# A helical minibinder on an SCP2 domain

The starting design is a 63-residue minibinder that lays two helices against an SCP2 domain-containing protein from Actinomycetes. All structures and binding effects here are computed, not measured, and may be mistaken.

Target sequence: MADTDPIAALGSADPKKLGRDEFVALLEQASELAASGAEVDLSSLEPQQFARLISRASDEQLKAVTARPELAERIFDELFRRMGEHYRPDRAKNTEAVVRWRINLNGSLKDGDSGDDSGVLRYECVLSEGTCTVHKSQEREPRVTVMIGPVEMLKLASNNASAPMLFMTGKLKVAGDVGFAAGLTKLFQIPQA

Starting binder: MLTEEEREMKEKFDRFEKAFDLYIEKLKNGEELTEEILEELRLFRENPDEYEEWYEKYYGDNQ

The site centers on a nonpolar helical patch of the target, formed by P164, M165, F167 and M168. The binder covers it with F13, F16 and F20 from helix 1 and L41, F44, R45 and E52 from helix 2. Binder Y55 lies along the adjoining target loop, N159 to S162.

Each trial mutates the parent sequence, meaning the best design so far. Mutations always name binder residues.

## Helix 2 and the target's N159 loop

Trial 1 combines L41V and Y55W. L41 rests on target M168, while Y55 lies against target N160, A161, S162 and M165 and hydrogen-bonds to N159 and the A161 backbone. The variant is predicted to bind worse, and no reliable pose emerges. Valine has a shorter reach and tryptophan is bulkier and lacks the hydroxyl, so either could be responsible.

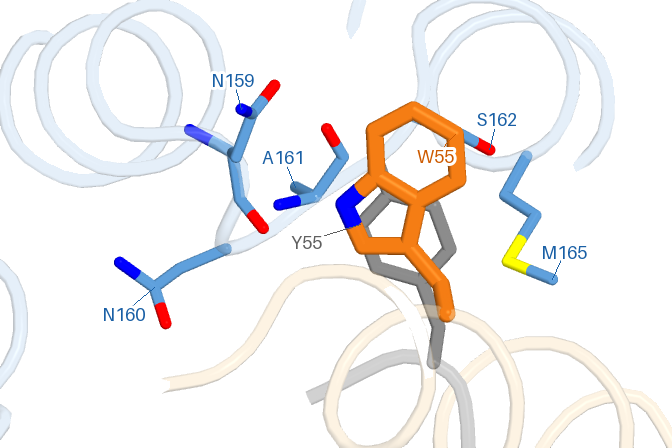
Y55W beside target N159 to S162 and M165, with the old side chain gray, the new one orange and target residues blue. Dashes in these pictures mark polar contacts in a single prediction; the text follows the consensus of the predictions, so the two can differ.

Trial 2 pairs Y55K, at the same loop contact, with E56Y, whose glutamate grazes target K155. The modelled interface deteriorates, leaving the binder's placement uncertain. Losing the ring may matter, as may adding a positive charge and removing a negative one near a target lysine.

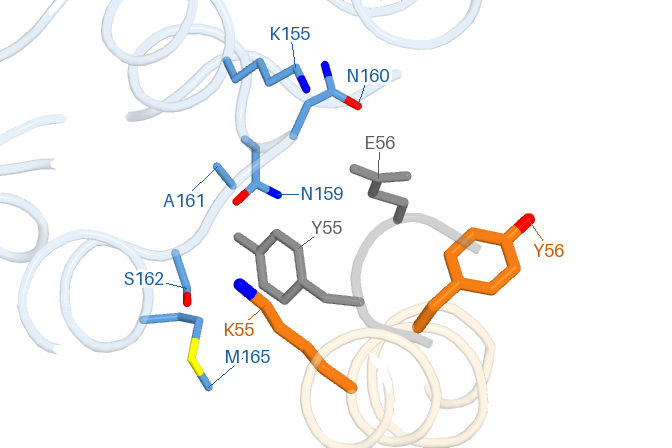
Y55K and E56Y with target K155, N159 to S162 and M165.

Trial 3 changes only the loop-contacting tyrosine, with Y55M. By the model, this variant is less likely to bind, and it has no dependable pose. Here the loss belongs to position 55 alone. Methionine is large and nonpolar, but probably cannot replace a rigid ring tipped with a hydroxyl.

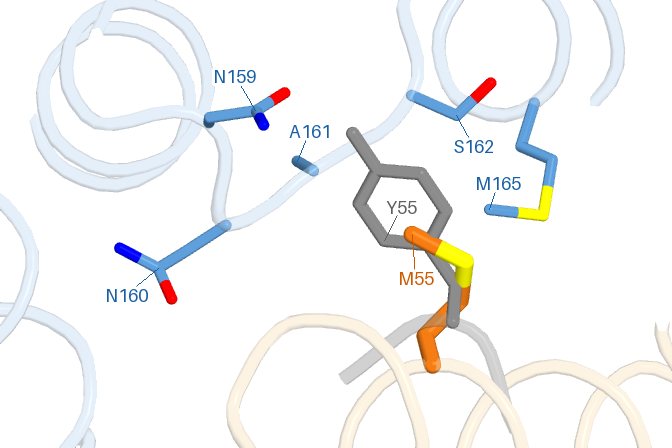
Y55M laid onto the parent's pose, near target N159 to S162 and M165.

Trial 4 tries Y55L with R45I, replacing an arginine that leans on target M168. The pair is predicted to destabilize the complex, and the pose is unresolved. Leucine shares methionine's likely shortcomings, and the β-branched isoleucine may add a cost of its own.

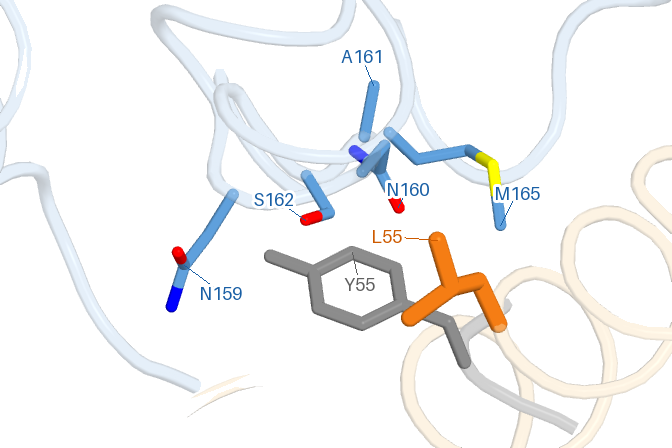
Y55L alongside target N159 to S162 and M165.

Trial 5 joins Y55N to E17V, on helix 1, where the glutamate brushes target S162 and P164. Predicted binding is worse, with no trustworthy pose. Asparagine can hydrogen-bond, but may be too short to span the loop, and valine suits a helix less well than glutamate. The starting design remains the parent sequence.

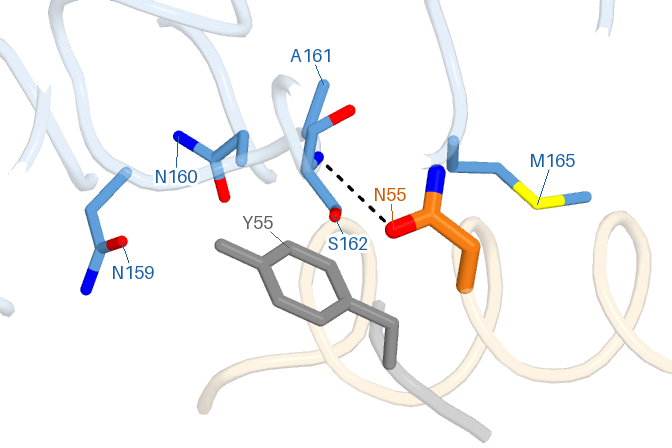
Y55N against target N159 to S162 and M165.

## The binder's surface and the target's methionine patch

Trial 6 makes E5K, D14E and K57E, at positions with no steady contact with the target. The modelled interface improves, and all three enter the parent sequence. The new side chains also stay clear of the target, but binder F13 gains contact with target S162, and binder E56 forms a salt bridge with target K155. The effect seems indirect, perhaps through helix stability or charge balance, and no single mutation can take the credit.

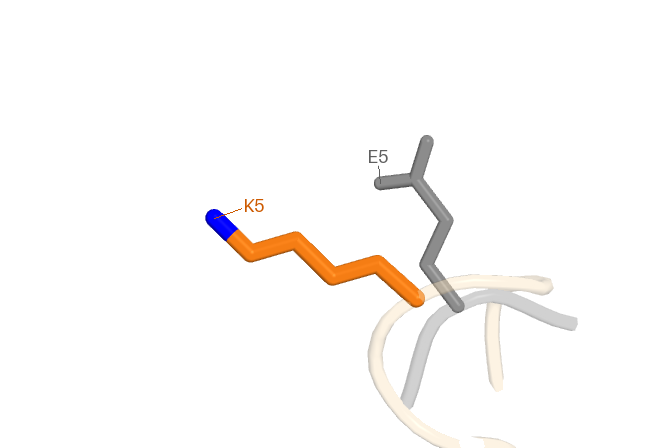
E5K, with the old binder laid onto the new pose and no target residue close enough to draw.

Trial 7 introduces F44R and E52L. F44 covers target M165, M168 and T169, while E52 touches M165 and, in this parent, forms a salt bridge with target K171. The variant is predicted to bind far worse and cannot be placed with confidence. Putting a charge on the nonpolar patch and removing the salt bridge are both plausible causes.

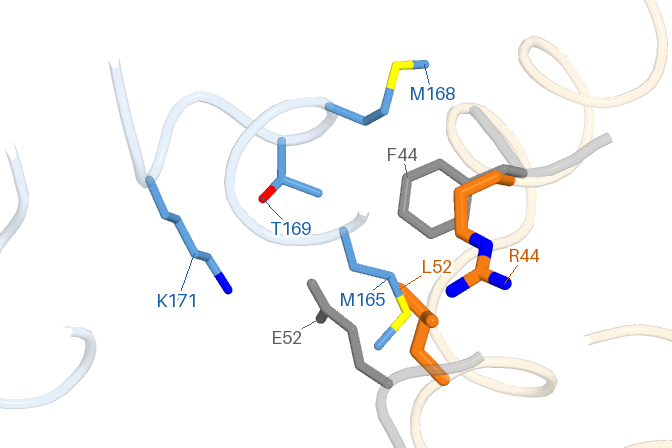
F44R and E52L laid onto the parent's pose, with target M165, M168, T169 and K171.

Trial 8 combines Y55N with D61Y. Y55 still lies on target N160 to S162 and M165, though without its hydrogen bonds in this parent, and D61, in the binder's tail, makes a salt bridge with target K16. The modelled interface deteriorates sharply, and no clear pose remains. The ring's packing may matter in itself, although tyrosine at 61 also cannot keep the charge pair.

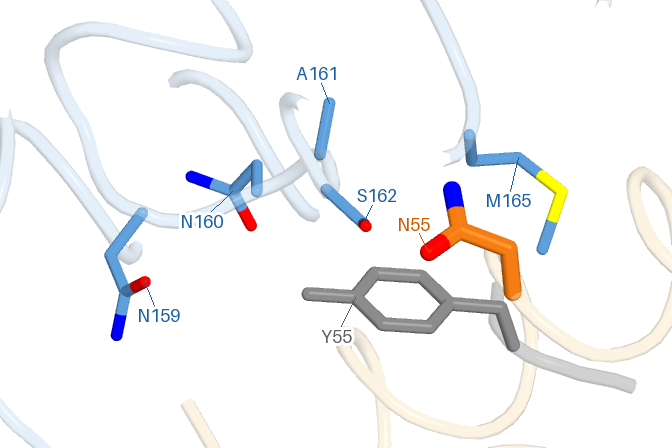
Y55N near target N159 to S162 and M165.

Trial 9 is P48S, at a helix 2 proline that only skims target T169. The mutation is predicted to stabilize the complex and is carried forward. Serine touches T169 just as lightly, so contacts do not explain the gain. Unlike proline, it has a backbone NH and more freedom, which may let the helix settle.

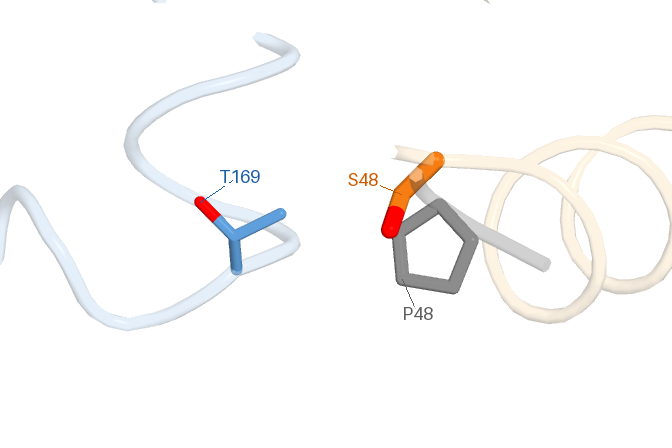
P48S next to target T169.

## Helix 1 and its neighbors on helix 2

Trial 10 makes F16E, F44I and D61Y. F16 sits on target P164, M165 and M168, F44 on M165, M168 and T169, and D61 now only grazes target K16 and R56. The model finds this variant far less likely to bind and gives it no firm pose. Burying glutamate in the nonpolar center is a likely penalty, but the three effects cannot be separated.

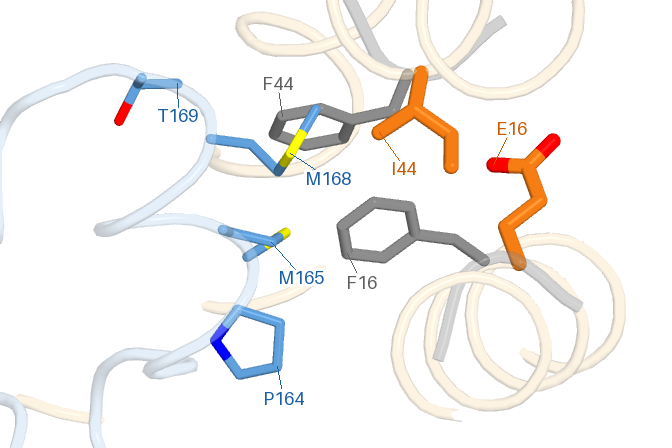
F16E and F44I laid onto the parent's pose, with target P164, M165, M168 and T169.

Trial 11 pairs K28P, at a lysine resting on target G179, with S48P, at the serine that skims target T169. Together they are predicted to destabilize the complex. P28 loses steady contact with the target, while P48 keeps the light touch. Restoring P48 undoes an earlier gain, and proline at 28 may also distort helix 1.

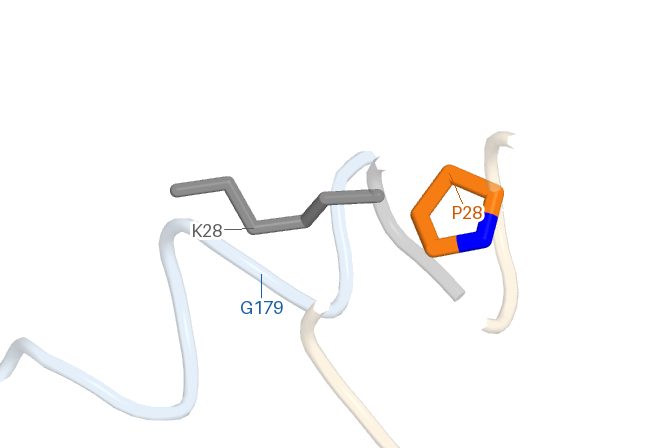
K28P beside target G179.

Trial 12 is F20L alone, replacing a ring that lies across target P164, F167 and M168. The variant is predicted to bind much worse, with no convincing pose. Leucine is also nonpolar, so the loss suggests that this spot needs the breadth or flat aromatic face of phenylalanine.

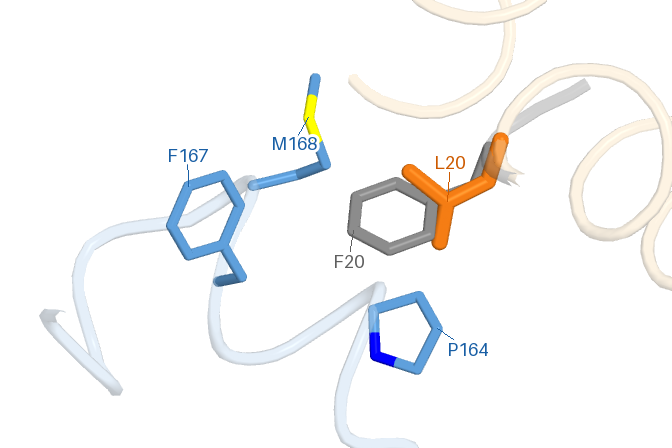
F20L laid onto the parent's pose, with target P164, F167 and M168.

Trial 13 combines R45Y and Y51T. R45 leans on target M168, and Y51 makes glancing contact with target M165. The modelled interface deteriorates greatly, and the binder's position is undefined. Tyrosine, like isoleucine earlier, lacks arginine's flexible, charged reach, but threonine could also leave a gap where the Y51 ring sat. The parent sequence stays as it was after trial 9.

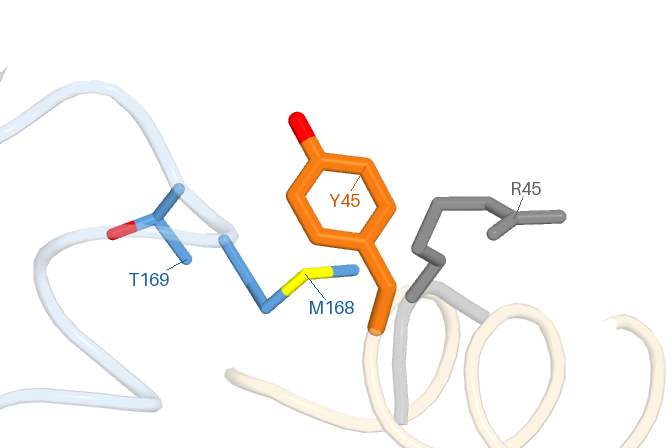
R45Y laid onto the parent's pose, near target M168 and T169.

## Helix 2 and the binder's tail

Trial 14 makes L38R on helix 2 and Y58F in the tail; neither old residue steadily touches the target. This variant is more likely to bind, by the model, and becomes the parent sequence. Neither new residue makes steady contact either, so the interface offers no direct explanation.

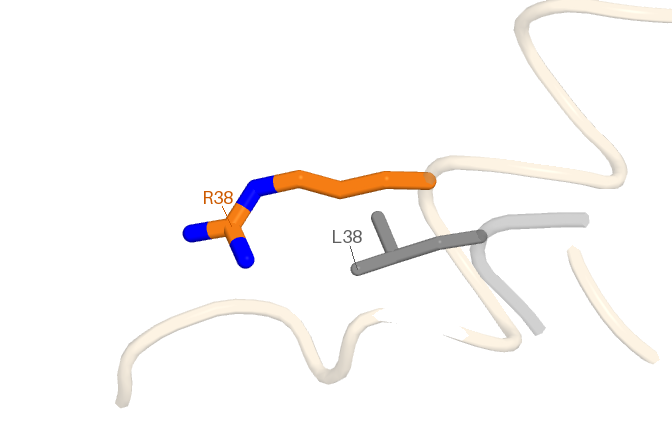
L38R, with no target residue close enough to draw.

Trial 15 combines F44A, at the ring covering target M165, M168 and T169, with Y59P, at a tail residue that brushes target N159. The design is predicted to bind better, and both mutations are kept.

The pose shifts. Of F44's contacts, A44 keeps only M165, and P59 still brushes N159. Binder E52 gains packing on M165, binder Y55 trades M165 for N159, and the backbone of binder G60 hydrogen-bonds to N159. Alanine may make room for this reseating, or proline may order the tail. A large residue at 44 is evidently dispensable in this setting; the earlier arginine and isoleucine variants were bulkier than alanine and carried other mutations.

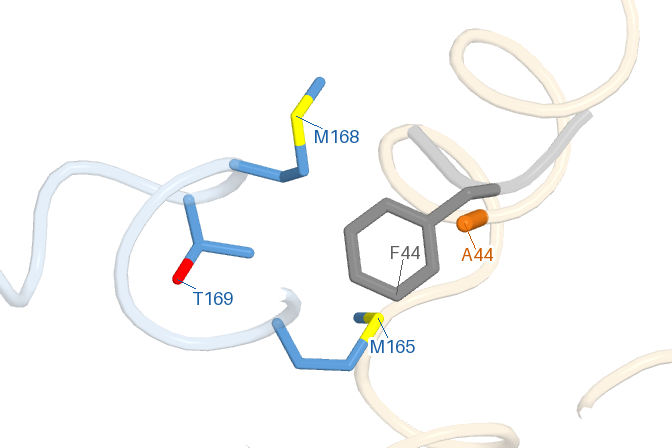
F44A with target M165, M168 and T169.

## What the target asks of a binder

The best design carries E5K, D14E, L38R, F44A, P48S, K57E, Y58F and Y59P. It is predicted to bind far better than the start, with a confidently modelled interface.

Final binder: MLTEKEREMKEKFERFEKAFDLYIEKLKNGEELTEEIREELRLARENSDEYEEWYEEFPGDNQ

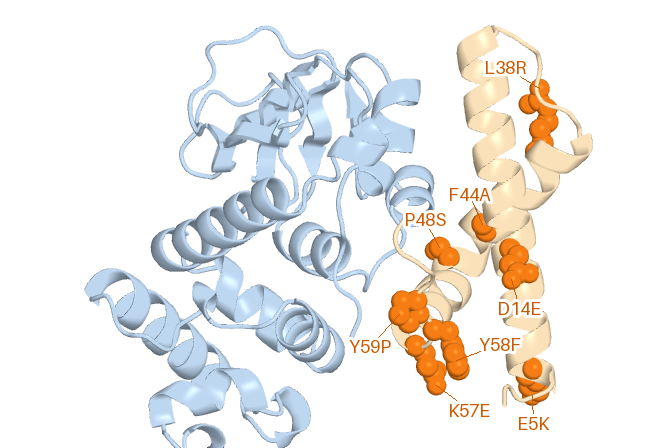
The final complex, with the target pale blue, the binder pale orange and side chains that differ from the start as orange spheres.

The predictions favor nonpolar cover for target P164, M165, F167 and M168, supplied by binder F13, F16, F20, Y23 and L41. Phenylalanine at 20 has the clearest support, along with tyrosine at 55, which lies along the target's N159 loop. Position 44 can be small, at least alongside P59.

Around this center, the favored design uses polar side chains. Binder E52 and E56 pair with target K171 and K155, R45 hydrogen-bonds to the target's M168 backbone, and the tail bonds to target N159, Q192 and the F188 backbone. These contacts were not tested individually.

The predictions argue against replacing the rings at 20 and 55, against proline at 48 and, less certainly, against charges at 16 or 44. They also favor attention to the binder's other surfaces, since several modelled gains come from residues with little or no target contact.